The target is a DUF7693 domain-containing protein from Pseudomonas, or possibly one domain of it: MTATAATVSAREAYQVLKDMALETRVISACAAADDTVSVETDGWRMVLLTQGTVLVGCQHCRSPDGRHGSLDSWQRYGTNPVALMSTWEHAQVERLLSVSQRQLHDTPV

The starting binder is a nanobody (VHH) of 115 residues: QLQLVESGGGLVQAGGSMRLSCAASRNIRLYTVGWHRQAPGKQRELVAKITLNSLSYADSVKGRFTISRDNTKNTVYLQMNSLKVEDTAVYYCAAEDWETDDYYWGQGTQVTVSS

The predicted pose of the binder on its target:
Amino acid sequence: MTATAATVSAREAYQVLKDMALETRVISACAAADDTVSVETDGWRMVLLTQGTVLVGCQHCRSPDGRHGSLDSWQRYGTNPVALMSTWEHAQVERLLSVSQRQLHDTPV
Amino acid sequence: QLQLVESGGGLVQAGGSMRLSCAASRNIRLYTVGWHRQAPGKQRELVAKITLNSLSYADSVKGRFTISRDNTKNTVYLQMNSLKVEDTAVYYCAAEDWETDDYYWGQGTQVTVSS
Repeated sequence: MTATAATVSAREAYQVLKDMALETRVISACAAADDTVSVETDGWRMVLLTQGTVLVGCQHCRSPDGRHGSLDSWQRYGTNPVALMSTWEHAQVERLLSVSQRQLHDTPV
Repeated sequence: QLQLVESGGGLVQAGGSMRLSCAASRNIRLYTVGWHRQAPGKQRELVAKITLNSLSYADSVKGRFTISRDNTKNTVYLQMNSLKVEDTAVYYCAAEDWETDDYYWGQGTQVTVSS
């Protein structure tokens, strides 16, 4: 019997964050609300929890193929994806989110 | 439940300008909002969309149409310049909840471009 991969795991969501920190995935859209920053990268959609400019968690994400992960689902399996990030990855993603919030426009061909 | 109401359509001469509005019943900051159009006998097509701070346009309207959002009024606009007869269609506002994939449509507004 083959298990169906219906959700995004914490490790998978962390890999997206790591790729953003390494700039191997480019942020294509970004917007802040009071306590979150929403980001789109390579078709991934992530709602990241912030305290000021500090990244403190990942509330929800959606893969390009429509799978979802959320804080509730990850708590059953032990950890938030942001908790897996190194200090350097934290600093890089926080910087990139700040830059991307100021000026991103989709310019076709 | 999100409600969308389009307005601003009507009759305009070719080469003219028109601005459509899509008023939402609540904050739409975290929605993908798009304008679609359907000409008689044709399939509905995406014209422009806005996702967070990212904008995208169909090739047929690039340089002539501009999508924008005013979050204080929960409204998305489509500024249409240099209108052509082939822009004649019913224009629909659509919104996709960025997190849940729920999708909402307005009732449409007619735009007629006369030569």

The site comprises target strand residues S28 to A33, S38 to E40, R45 to V47, H60 to R62 and H68, together with most of the C-terminal stretch from S100 to V109. Numbering is sequential along each chain and follows no antibody scheme. All structures and outcomes here are computed rather than measured, with binding judged by how a model scores the interface. Each variant is made from the reference, the best binder so far, and compared with it. The first reference is the starting nanobody, which the model cannot place reliably on the target.

The first variant changes L to V at position 52, in CDR2, and predicted affinity is lower. Valine is shorter than leucine and branches closer to the backbone, but neither design has a dependable pose, so no contact explains the drop.

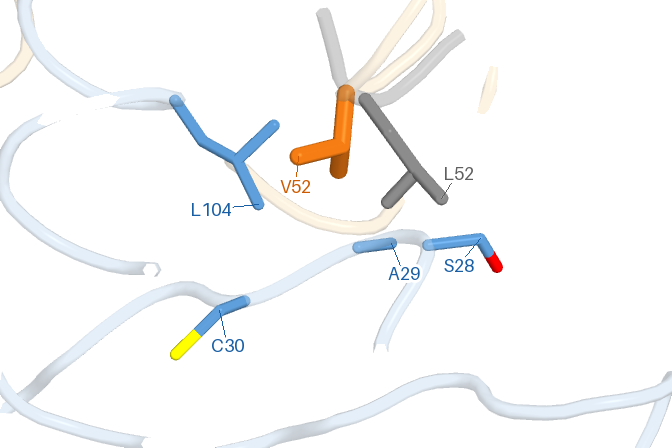
L to V at position 52 near target S28, A29, C30 and L104, with the old binder overlaid on the new pose and the old side chain gray, the new orange and target residues blue. Here and below, any dashes link polar atoms that lie close in one sampled model; only those that persist from model to model count as bonds in the text.

Changing T to D at position 32, in CDR1, gives a poorer predicted binder. The edit puts a negative charge in place of a small neutral side chain. The binder's placement remains uncertain, and so does the cause.

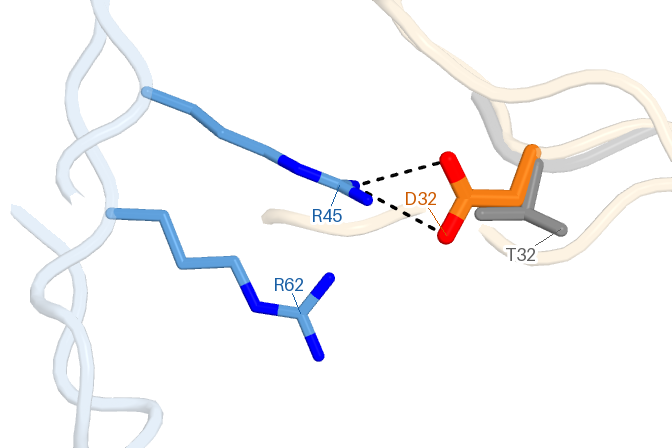
T to D at position 32 near target R45 and R62, with the old binder overlaid on the new pose.

A variant combining S to V at position 54, in CDR2, with W to A at position 98, in CDR3, is inferior by the score. It removes both a hydroxyl and a large aromatic ring. There are no reliable contacts to compare, and neither edit can be blamed alone.

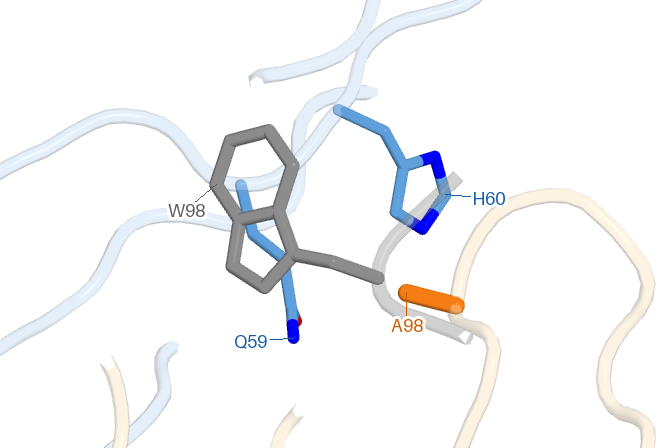
W to A at position 98 near target Q59 and H60, with the old binder overlaid on the new pose.

With R to M at position 29, in CDR1, predicted affinity is lower. Trading the positive charge for a flexible hydrophobic chain leaves the pose unresolved and the result without a structural explanation.

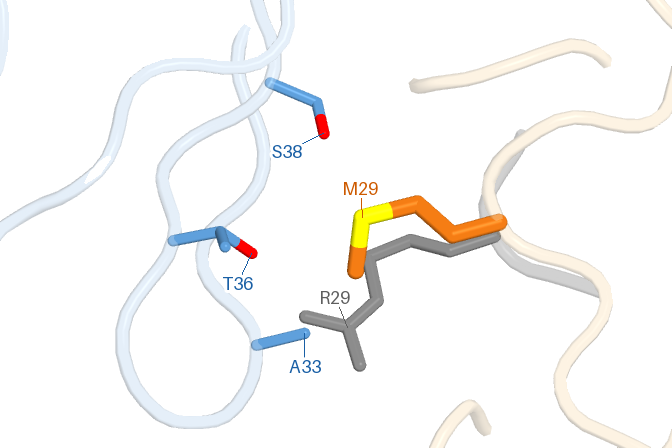
R to M at position 29 near target A33, T36 and S38, with the old binder overlaid on the new pose.

The edit S to K at position 56, in CDR2, leaves predicted affinity about the same. The long, positive side chain does not settle the binder's placement, and serine is kept.

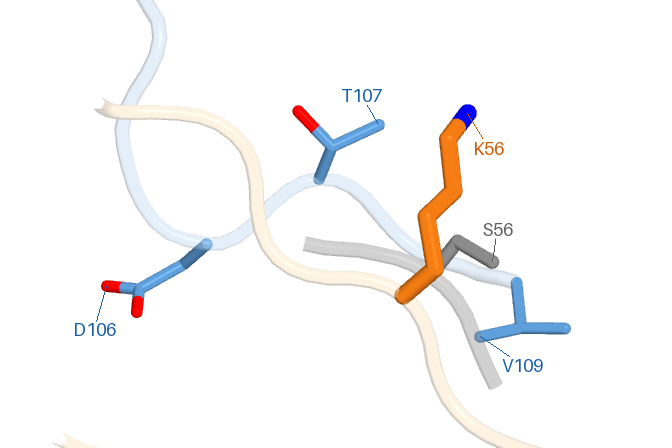
S to K at position 56, with target D106, T107 and V109.

Changing S to E at position 54 yields a variant that is inferior by the score. Added size or negative charge may be responsible, though the pose is too uncertain to tell. The starting nanobody remains the reference.

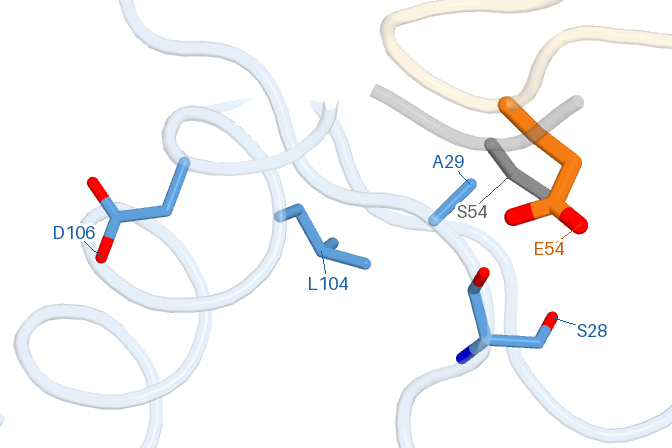
S to E at position 54, with target S28, A29, L104 and D106.

The variant with R to H at position 29 is a better predicted binder. The model now places the nanobody with confidence, and binder H29 rests against target A33. Since methionine also removes the charge but fares worse than arginine, the benefit plausibly comes from fitting a compact ring against this small nonpolar side chain. The edit is carried forward.

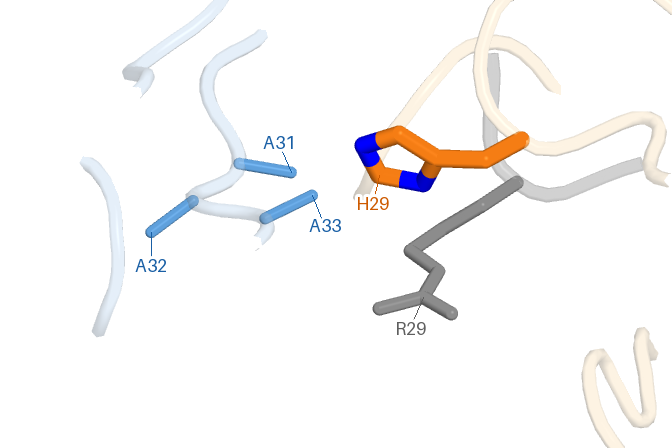
R to H at position 29, with target A31, A32 and A33.

On this new reference, L to V at position 52 makes predicted affinity far lower. Binder L52 lies across target A29, C30, A31, S38 and V39, a largely nonpolar patch spanning two strands. With valine the defined pose is lost, probably because the shorter side chain cannot cover that patch.

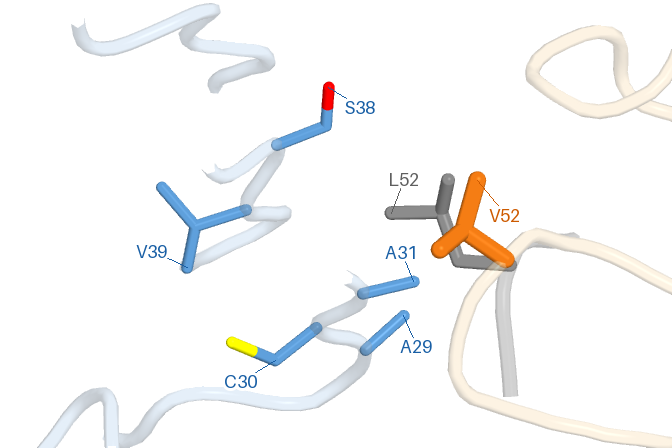
L to V at position 52, overlaid on the reference pose, with target A29, C30, A31, S38 and V39.

Changing E to W at position 99, in CDR3, makes predicted affinity far higher. Binder E99 contacts only target H60, whereas W99 lies against target R45, V47, H60, C61, R62 and H68 and forms a backbone hydrogen bond with H68. The broad indole ring likely suits this surface because arginine and histidine offer flat faces for stacking, while valine adds nonpolar contact.

The neighbouring binder W98 also gains backbone hydrogen bonds to target R45 and R62 and a contact with target M46. These gains appear to outweigh the loss of a salt bridge from binder E96 to target R45, a backbone hydrogen bond from binder L55 to target T107, and the packing of binder D101 against target R62. This variant becomes the reference.

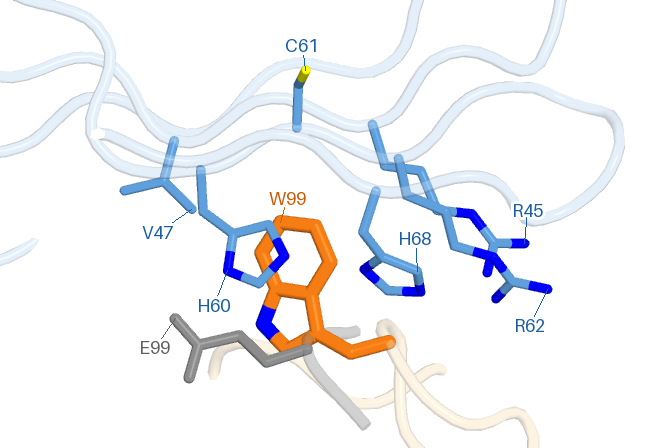
E to W at position 99, with target R45, V47, H60, C61, R62 and H68.

A variant with S to T at position 56 is level with the reference by the score. Binder S56 has no persistent contact in this pose, and threonine only grazes target T107, so the extra methyl group seems to add little. The edit is not kept.

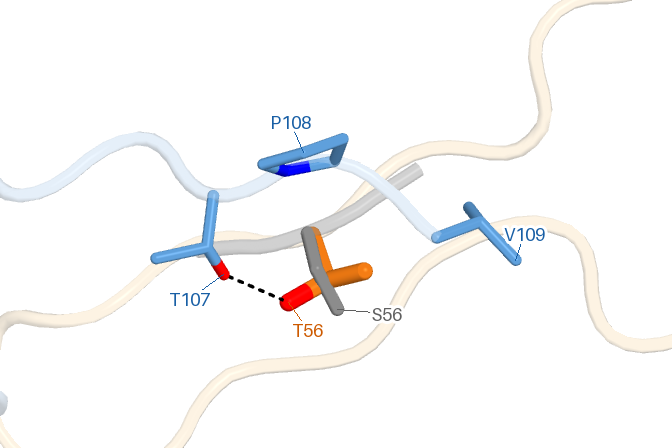
S to T at position 56, with target T107, P108 and V109.

The edit N to T at position 53, in CDR2, produces a far poorer predicted binder. Binder N53 forms hydrogen bonds to the backbone of target C30, S100 and Q101 and sits against target C30 and L104, linking a strand to the C-terminal stretch. The variant has no reliable pose. Threonine is also polar, but its hydroxyl presumably lacks the reach and bonding geometry of the amide.

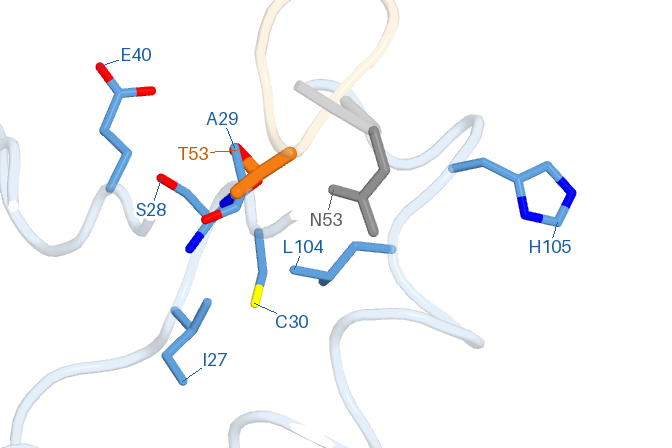
N to T at position 53, overlaid on the reference pose, with target I27 to C30, E40, L104 and H105.

When H to N at position 29 is paired with W to L at position 99, predicted affinity is far lower. In the reference, binder H29 touches target A31 and A33, and binder W99 covers the surface around target R45 and R62. With both rings replaced, the model no longer settles on a pose. Lost packing is a likely cause, but the share of each edit is unknown.

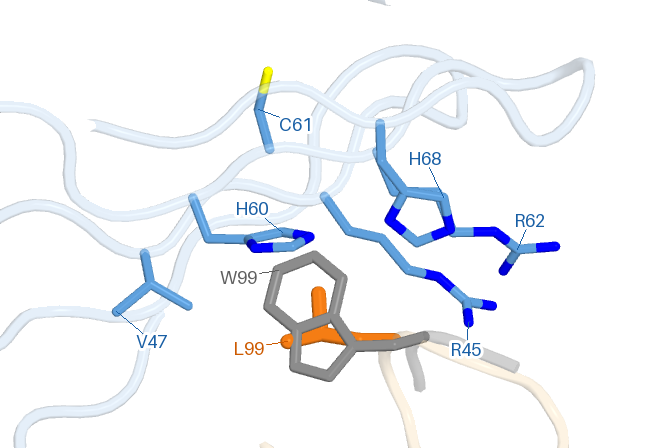
W to L at position 99, with target R45, V47, H60, C61, R62 and H68.

Combining S to A at position 54 with Y to N at position 57, both in CDR2, gives a variant that is superior by the score. Binder A54 touches target A29, as serine does. Binder Y57 only brushes target D106, and N57 brushes D106 and V109.

Nearby, binder L55 regains its backbone hydrogen bond with target T107, and binder S56 meets target V109, while contacts from binder N53 to target L104 and from binder W98 to target M46 disappear. CDR2 may lie more favorably along the target's C-terminal stretch, but neither edit can take the credit alone. Both are carried forward.

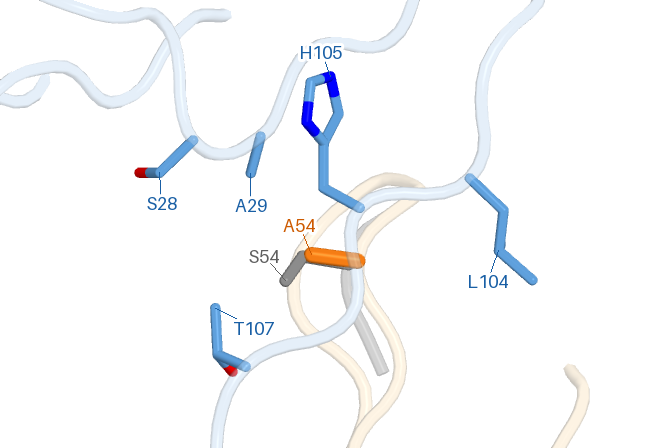
S to A at position 54, with target S28, A29, L104, H105 and T107.

The variant carrying L to V at position 52 and W to Y at position 99 is a far poorer predicted binder. It shrinks the side chains that cover the target patches around C30 and R62, and it cannot be placed with confidence. Because the valine edit is damaging alone in earlier references, this result says little about tyrosine itself.

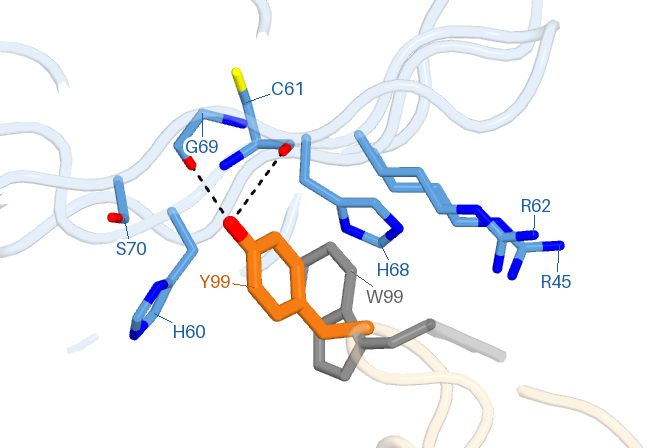
W to Y at position 99, with target R45, H60 to R62 and H68 to S70.

With D to Q at position 101, in CDR3, predicted affinity is far lower. Binder D101 forms salt bridges with target R45 and R62, whereas neutral glutamine merely rests against R45. Contacts also shift elsewhere: binder H29 loses target A33, binder L52 loses target V39, binder N53 rearranges its hydrogen bonds, and binder K49 reaches target V109. The simplest inference is that the arginine pair needs a negatively charged partner.

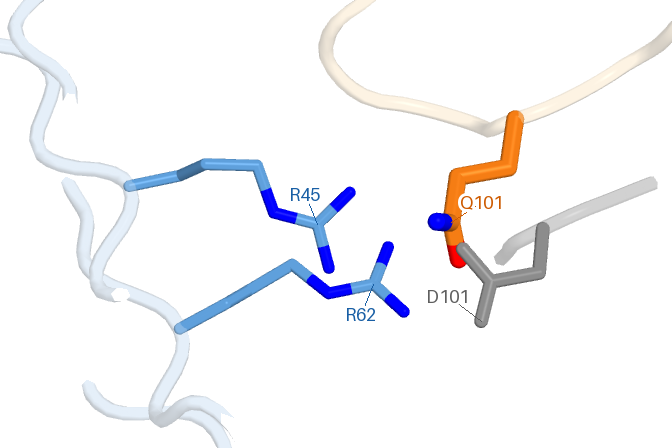
D to Q at position 101, with target R45 and R62.

Repeating S to T at position 56 on the current reference leaves predicted affinity essentially unchanged. Here binder S56 forms hydrogen bonds with target T107 and touches target V109, while threonine only skims target D106 and T107. Binder L46 and L55 also lose contact with target V109 and L104, respectively. The contacts do not explain why these losses cost so little, and serine stays.

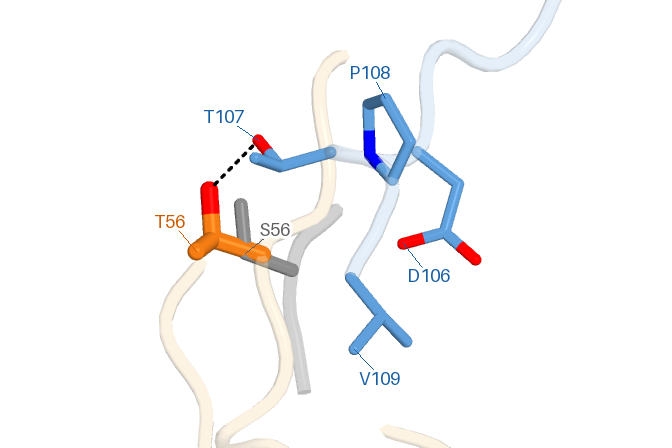
S to T at position 56, with target D106, T107, P108 and V109.

Changing W to H at position 99 gives a variant that is far inferior by the score. Of the tryptophan's contacts, histidine keeps only target V47, and the backbone hydrogen bond to target H68 is gone. Binder H29 also loses target A31 and A33, among other shifts. The smaller, more polar ring apparently cannot span the surface that the indole covers.

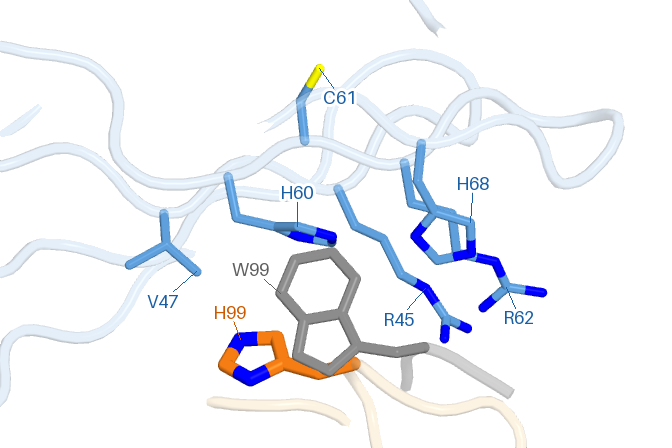
W to H at position 99, with target R45, V47, H60, C61, R62 and H68.

The best design overall carries R to H at position 29, S to A at position 54, Y to N at position 57 and E to W at position 99. It has a confidently modelled interface and far higher predicted affinity than the start.

Its sequence is: QLQLVESGGGLVQAGGSMRLSCAASRNIHLYTVGWHRQAPGKQRELVAKITLNALSNADSVKGRFTISRDNTKNTVYLQMNSLKVEDTAVYYCAAEDWWTDDYYWGQGTQVTVSS

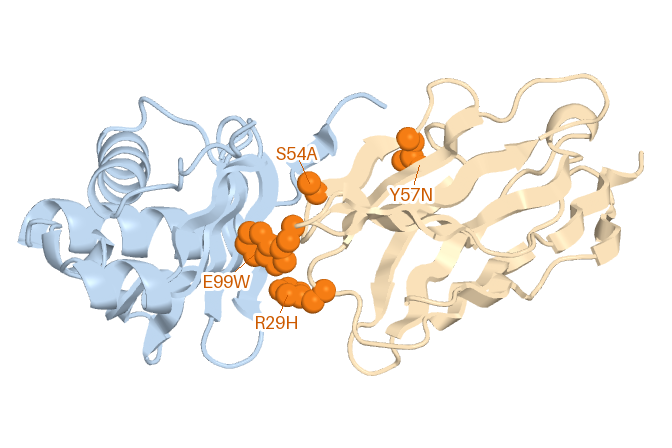
The final complex, with the target pale blue, the binder pale orange and the side chains that differ from the start as orange spheres.

Against this target, the predictions favor a CDR3 that pairs a large aromatic surface with a negative charge. Binder W99 covers the patch formed by target R45, V47, H60 to R62 and H68, and binder D101 pairs with both arginines. Binder W98 adds contacts with target S38, V39 and R45, although it is never edited alone. Over the target strand from A29 to A33, the predictions favor the nonpolar reach of leucine at binder position 52, an asparagine at 53 to bond with the target backbone, and a compact histidine ring at 29.

Along the target's C-terminal stretch, binder L55 supplies backbone hydrogen bonds, position 56 accepts serine or threonine, and alanine at 54 with asparagine at 57 is favored as a pair. The predictions argue against shortening the side chains at binder positions 52 and 53, and against arginine or methionine at 29, glutamate at 54, histidine or glutamate at 99, and neutral glutamine in place of the aspartate at 101.